# Editing a nanobody against a bacterial PIN-domain protein

The surface this nanobody covers is mostly helical, with a short strand alongside, and mixes hydrophobic, polar and charged side chains. It belongs to the target, a putative nucleic acid-binding protein from bacteria that contains a PIN domain.

Target sequence: MKIVSNTGPIIALAKIGKLGLLKEIAPEVLIPLTIYRELFAKVGRESQVIDQALADFMRVTEVKEIDPVITIAIAGLDEGEKQAIALASTFSEELVLLLDDRAGRRVAQKLGFSTTGSIGVLLRLKEKGAIENVGLLLSEMRDRGYWLDDKVIEVAKRLAGEND

Starting nanobody: EVQLVESGGGVVQPGGSLRLSCVASRITVSDRDMAWYRQTPGNQRDWLATIFSNGRINYADSVKGRFTVSRDNAKNTVYLQMNSLRPEDTALYYCRDIVRNYWGQGTLVTVSS

Predicted starting complex, target first:
């Protein structure tokens, strides 16, 4: 099973030092080439964590020719979301799209893709015993500039069993 | 077939310098995101530096200020200049085309007194 990811979740997990734990969920994580190049225009110290992951469980992949139906369906999304969904569409095997934006997830789901976000990753990691406290990690993500609504954090804590 | 061939490794005393070369065939390095890694036995590969097709360069903190990546497009070669070498820099050094996932066979650097 593969994960195909957009920029946001990769940066978010890298900033809290948890990017390496993605391999507990999937043996291979793919990012489109254009997203990889964007990452290094935008990130500082996180680029080292990402480049280290590329030596292990992450791969950069060029998006090749895609079905015109896919091209039309993604036309209204930002470039990172377009590239992630386009890359995912070139595989026939089971995969999960890691997208934090609701618009991108909705389009991916209408196209038949399984999706998750950064919060879903953290919940899955806690379920597997790889992390202890989802709420603390979400607070750290927000402290490092990742946009998270207080209500979203509270729902995630409840799902993780941390507010009981 | 694509080949990446590293050279320039050897034995050097602490504080010394070496320049590694990665000569590419069947690809043009100026169009590629190329990286340097190193590996010691029993450990996973450590990323050191990446030179992007647009010329931007990122370094790992462990080598920043001591190692420099450059590219010579006429020779289709990527270089790793290593200064102020330490015993912990002893490793097998690899270059890589990140997107195509081509690796060289490595060149050994030994830093010992």

Every structure and binding outcome here comes from computation, not experiment. Residues are numbered sequentially along each chain, without an antibody numbering scheme. Each trial is made on the running best, initially the starting nanobody, and compared with it.

## 1. V99A

What is the verdict on V99A in CDR3: tighter, looser or unchanged binding?

Tighter, by prediction, and the edit is kept. Ala99 rests against target Leu33 as valine did. Binder Asp33, Tyr37 and Ile98 gain contacts with target Arg37, Asp51 and Leu54 respectively, although binder Arg100 loses its salt bridge to Glu62. The smaller side chain may let the loop settle closer.

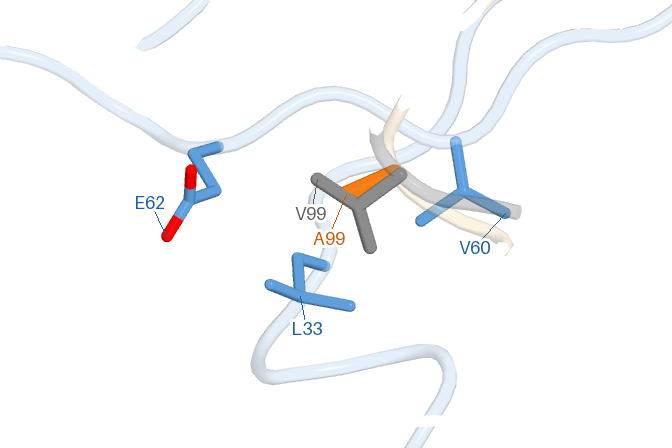
V99A beside target Leu33, Val60 and Glu62, with the old side chain gray, the new one orange and target residues blue. Here and below, any dashes link polar atoms that lie close in one sampled model; the discussion ignores those that don't recur across predictions.

## 2. N58V

Does N58V in CDR2 weaken or strengthen binding?

It greatly weakens predicted binding. Asn58 only grazes target Phe40 and Ser47, yet with valine the nanobody cannot be placed reliably. A branched, nonpolar side chain may suit this partly polar spot poorly.

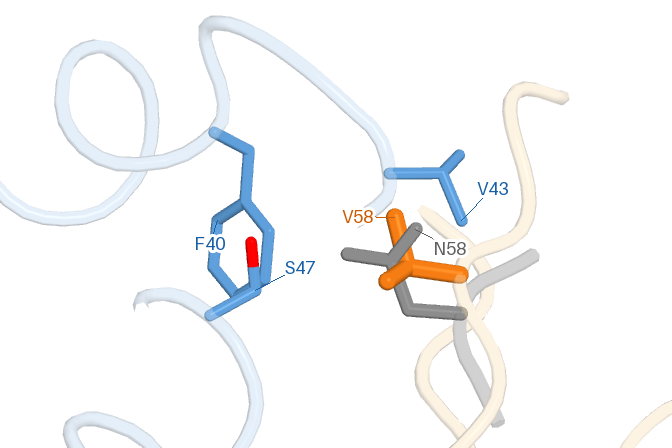
N58V near target Phe40, Val43 and Ser47.

## 3. N101D

If CDR3 carried N101D, would binding get stronger?

No, it is expected to weaken. Both residues lie against target Arg59, and the new negative charge yields no salt bridge. Elsewhere, binder Arg56 loses its hold on target Ala41, and binder Asp33 its packing against Arg37.

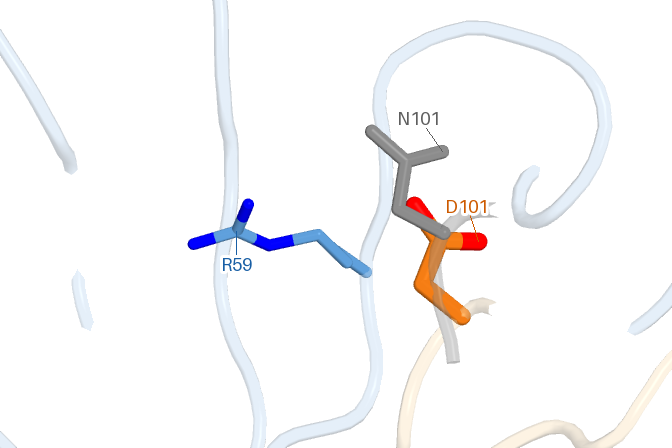
N101D beside target Arg59.

## 4. R56H and A99L

In which direction do R56H in CDR2 and A99L in CDR3 push binding?

Downward, as modelled. Arg56 touches target Ala41 and hydrogen-bonds to its backbone, whereas histidine finds no lasting partner. Leu99 trades target Leu33 for Thr61 and Glu62, and binder Ile98 leaves Leu54. Either edit could be responsible.

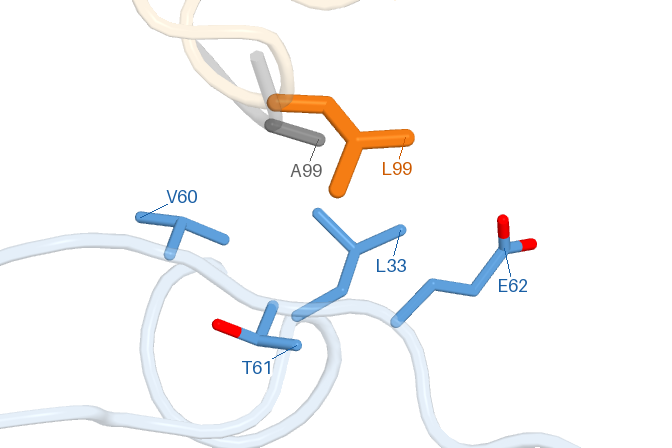
A99L among target Leu33, Val60, Thr61 and Glu62.

## 5. A99K

True or false: A99K in CDR3 would boost affinity?

False; predicted affinity falls sharply. Alanine sits against target Leu33, while the lysine variant has no dependable docked arrangement. Valine and lysine both trail alanine, as does the leucine-containing pair, suggesting that room here is limited.

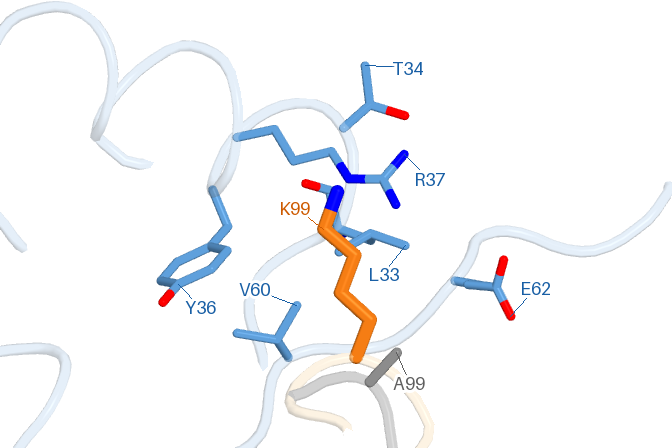
A99K laid onto the earlier design's pose, near target Leu33, Tyr36, Arg37 and Glu62.

## 6. Y59T

Does Y59T in CDR2 improve or worsen binding?

Neither; the prediction looks neutral, and tyrosine stays. Tyr59 skims target Gln48, while Thr59 hydrogen-bonds to it through its own backbone. Binder Asn58 gains hydrogen bonds to target Ser47 and Asp51, but binder Arg56 loses one to Ala41. These changes may offset each other.

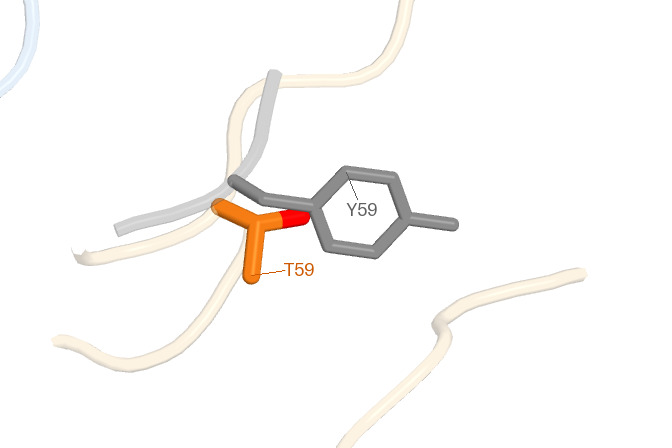
Y59T, with no target residue close enough to draw.

## 7. S53D

Is binding tighter, looser or the same with S53D in CDR2?

Looser, as computed. Serine hardly reaches target Arg37, whereas aspartate forms a salt bridge with it, and binder Asn58 gains contact with Phe40. However, binder Arg56 loses both its hydrogen bond and its packing at target Ala41, which may outweigh the new charge pair.

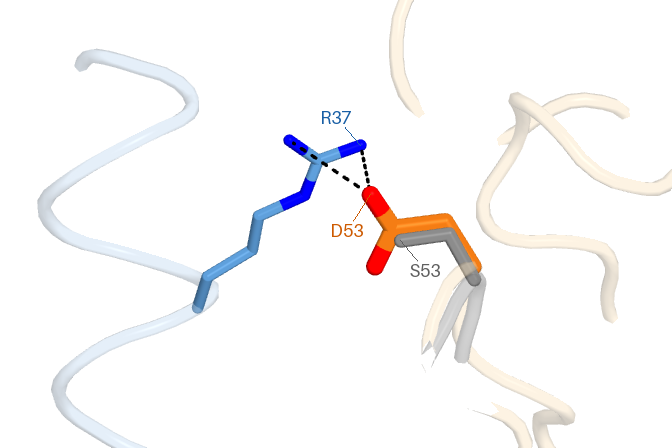
S53D beside target Arg37.

## 8. D31Y

Does D31Y in CDR1 weaken or strengthen binding?

It weakens modelled binding. The backbone of Asp31 hydrogen-bonds to target Arg37, which Tyr31 merely brushes, and binder Asn101 loses contact with Arg59. The bulky ring may shift the loop.

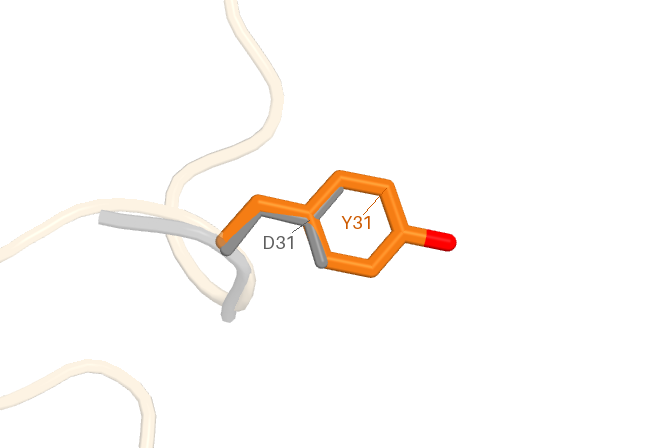
D31Y, with no target residue within drawing range.

## 9. R96M

With R96M in CDR3, would binding get stronger?

Yes, it is predicted to get much stronger, and the edit joins V99A in the running best. Arginine hydrogen-bonds to the backbone of target Leu54, which methionine scarcely touches, but binder Thr50 gains a hydrogen bond to Asp51. In the starting design Arg96 lies near target Arg59, so relief of repulsion between positive charges is a plausible explanation.

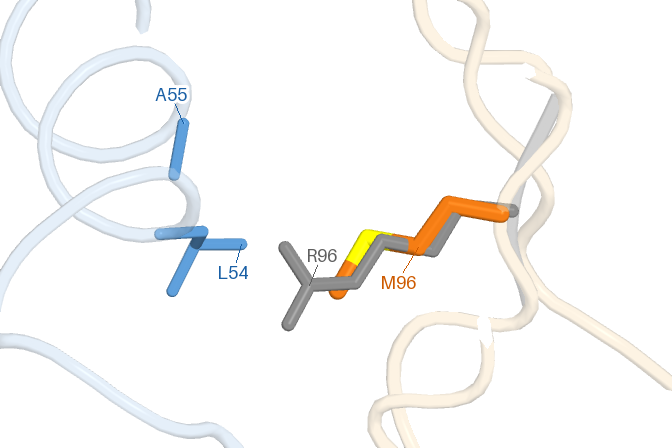
R96M beside target Leu54 and Ala55.

## 10. F52M and R56W

Which way do F52M and R56W, both in CDR2, move binding?

Upward, by prediction, and both are carried forward. Met52 keeps phenylalanine's contacts with target Tyr36 and Phe40 and adds Arg37. Trp56 exchanges arginine's hydrogen bond to the Phe40 backbone for packing against Phe40 and Ala41. Binder Thr50 also meets Phe40, while binder Asp33 loses packing against Arg37. Fuller cover of this hydrophobic patch may explain the gain, though neither edit is tested alone.

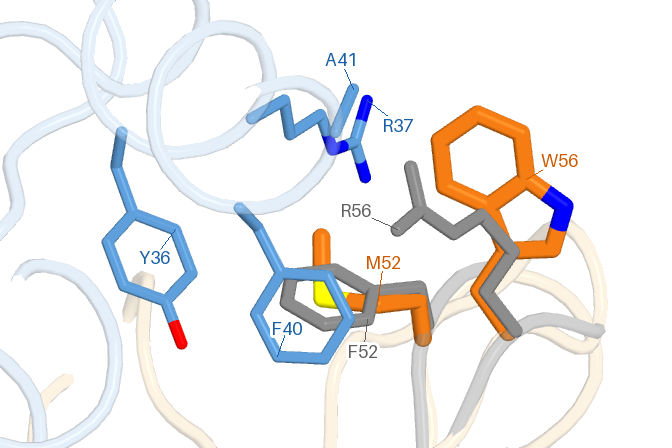
F52M and R56W with target Tyr36, Arg37, Phe40 and Ala41.

## 11. D33N

True or false: D33N in CDR1 would raise affinity?

False; computed affinity drops steeply, and no convincing complex emerges. Asp33 forms a salt bridge with target Arg37. Asparagine is similar in size but neutral, so the charge is probably what matters.

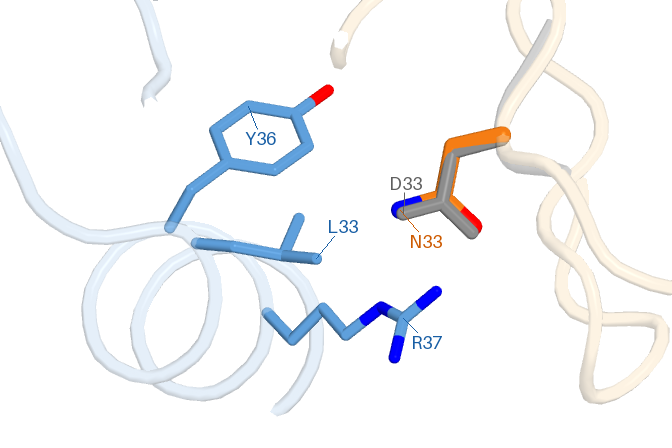
D33N laid onto the earlier design's pose, near target Leu33, Tyr36 and Arg37.

## 12. N101W

Can you tell whether N101W in CDR3 improves or worsens binding?

It worsens predicted binding. Asn101 now only skims target Arg59, while tryptophan lies against it and hydrogen-bonds to the Leu54 backbone. Elsewhere, binder Asp61 loses a salt bridge to target Arg45, perhaps costing more than the local contacts return.

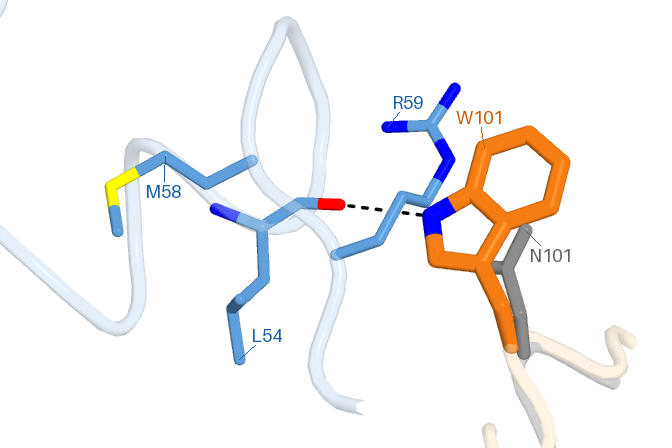
N101W near target Leu54, Met58 and Arg59.

## 13. Y59L

What is the verdict on Y59L in CDR2: tighter, looser or the same?

About the same, as modelled, so the edit is not kept. Both residues just graze target Gln48, and binder Tyr37 loses packing against Asp51. As with threonine, the side chain here seems to contribute little.

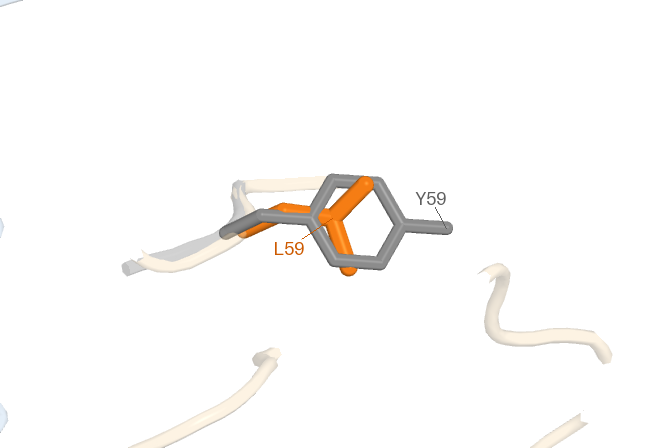
Y59L, with no target residue near enough to show.

## 14. T50V and I98L

Do T50V in CDR2 and I98L in CDR3 weaken or strengthen binding?

They weaken predicted binding severely, leaving the nanobody's placement uncertain. Thr50 touches target Phe40 and hydrogen-bonds to Asp51, while Ile98 nestles among target Tyr36, Leu54 and Val60. Valine lacks the hydroxyl and leucine branches differently; either change, or both, could spoil the fit.

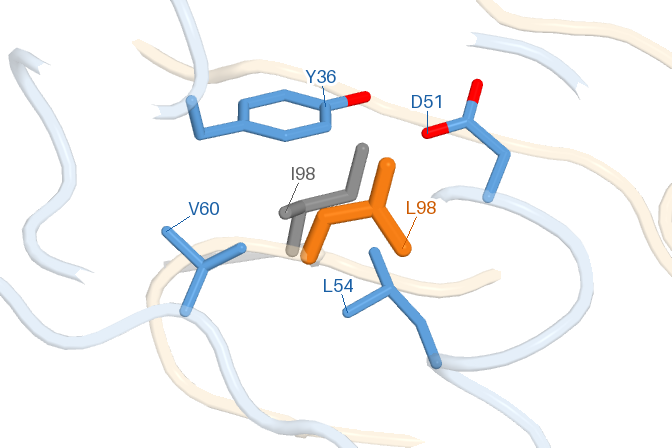
I98L laid onto the earlier design's pose, among target Tyr36, Asp51, Leu54 and Val60.

## 15. N58K

If CDR2 carried N58K, would binding get stronger?

Yes, it is expected to, and this becomes the running best. Lysine keeps asparagine's contact with target Phe40, hydrogen-bonds to the Phe40 and Val43 backbones, and both touches and hydrogen-bonds to Ser47. Binder Ser53 loses a hydrogen bond to target Arg37. Lysine's long chain and terminal amine probably reach oxygens that asparagine serves less well and valine cannot bond to.

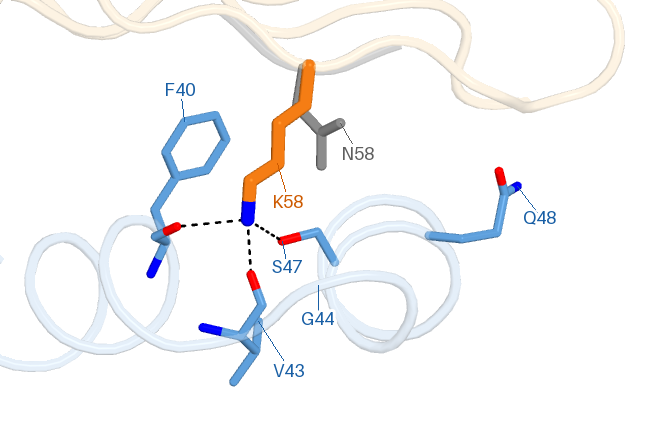
N58K among target Phe40, Val43, Gly44, Ser47 and Gln48.

## 16. D31T

In which direction does D31T in CDR1 push binding?

Nowhere; predicted binding stays about level, and aspartate remains. In this design both residues make only glancing contact with target Arg37, suggesting that this position needs no negative charge.

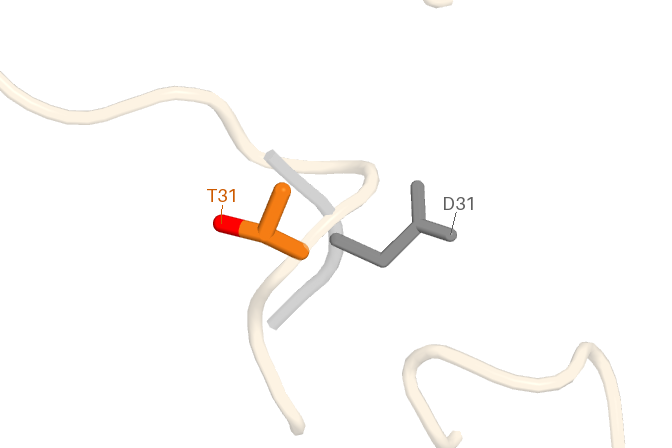
D31T, with no target residue close enough to appear.

## What the target wants

The overall best carries F52M, R56W, N58K, R96M and V99A. It is predicted to bind far better than the start, with a confidently modelled interface.

Final nanobody: EVQLVESGGGVVQPGGSLRLSCVASRITVSDRDMAWYRQTPGNQRDWLATIMSNGWIKYADSVKGRFTVSRDNAKNTVYLQMNSLRPEDTALYYCMDIARNYWGQGTLVTVSS

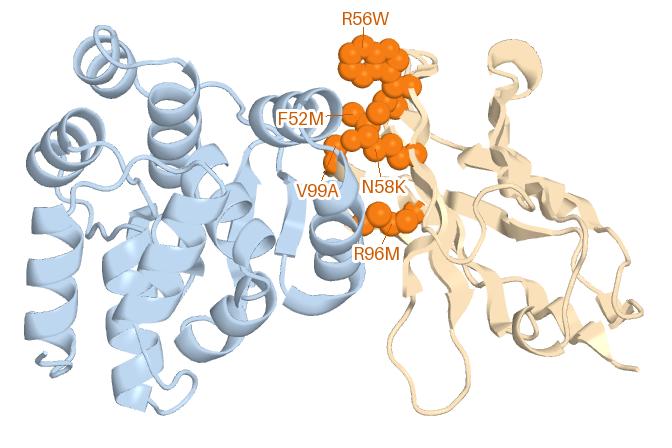
The final complex, with the target pale blue, the binder pale orange and side chains that differ from the start as orange spheres.

The predictions favor a negative charge at binder position 33, facing target Arg37, and a long hydrogen-bond donor at 58, reaching target Phe40, Val43 and Ser47. They favor hydrophobic cover around target Phe40, supplied by Met52 and Trp56 as a pair. In CDR3 they prefer a small residue at 99 and neutral methionine over arginine at 96.

Binder Thr50 and Ile98 are best retained, though their separate importance is unresolved. Framework residues Tyr37, Arg45, Trp47 and Trp103 meet the target helix spanning Gln48 to Ala55, but no trial tests them. Binder position 59 tolerates threonine or leucine, and 31 tolerates threonine.

The predictions argue against neutralizing the binder's Asp33, enlarging Ala99, or placing valine at 58, tyrosine at 31, aspartate at 53, or aspartate or tryptophan at 101. A new contact, even a salt bridge, has to be weighed against what the rest of the interface gives up.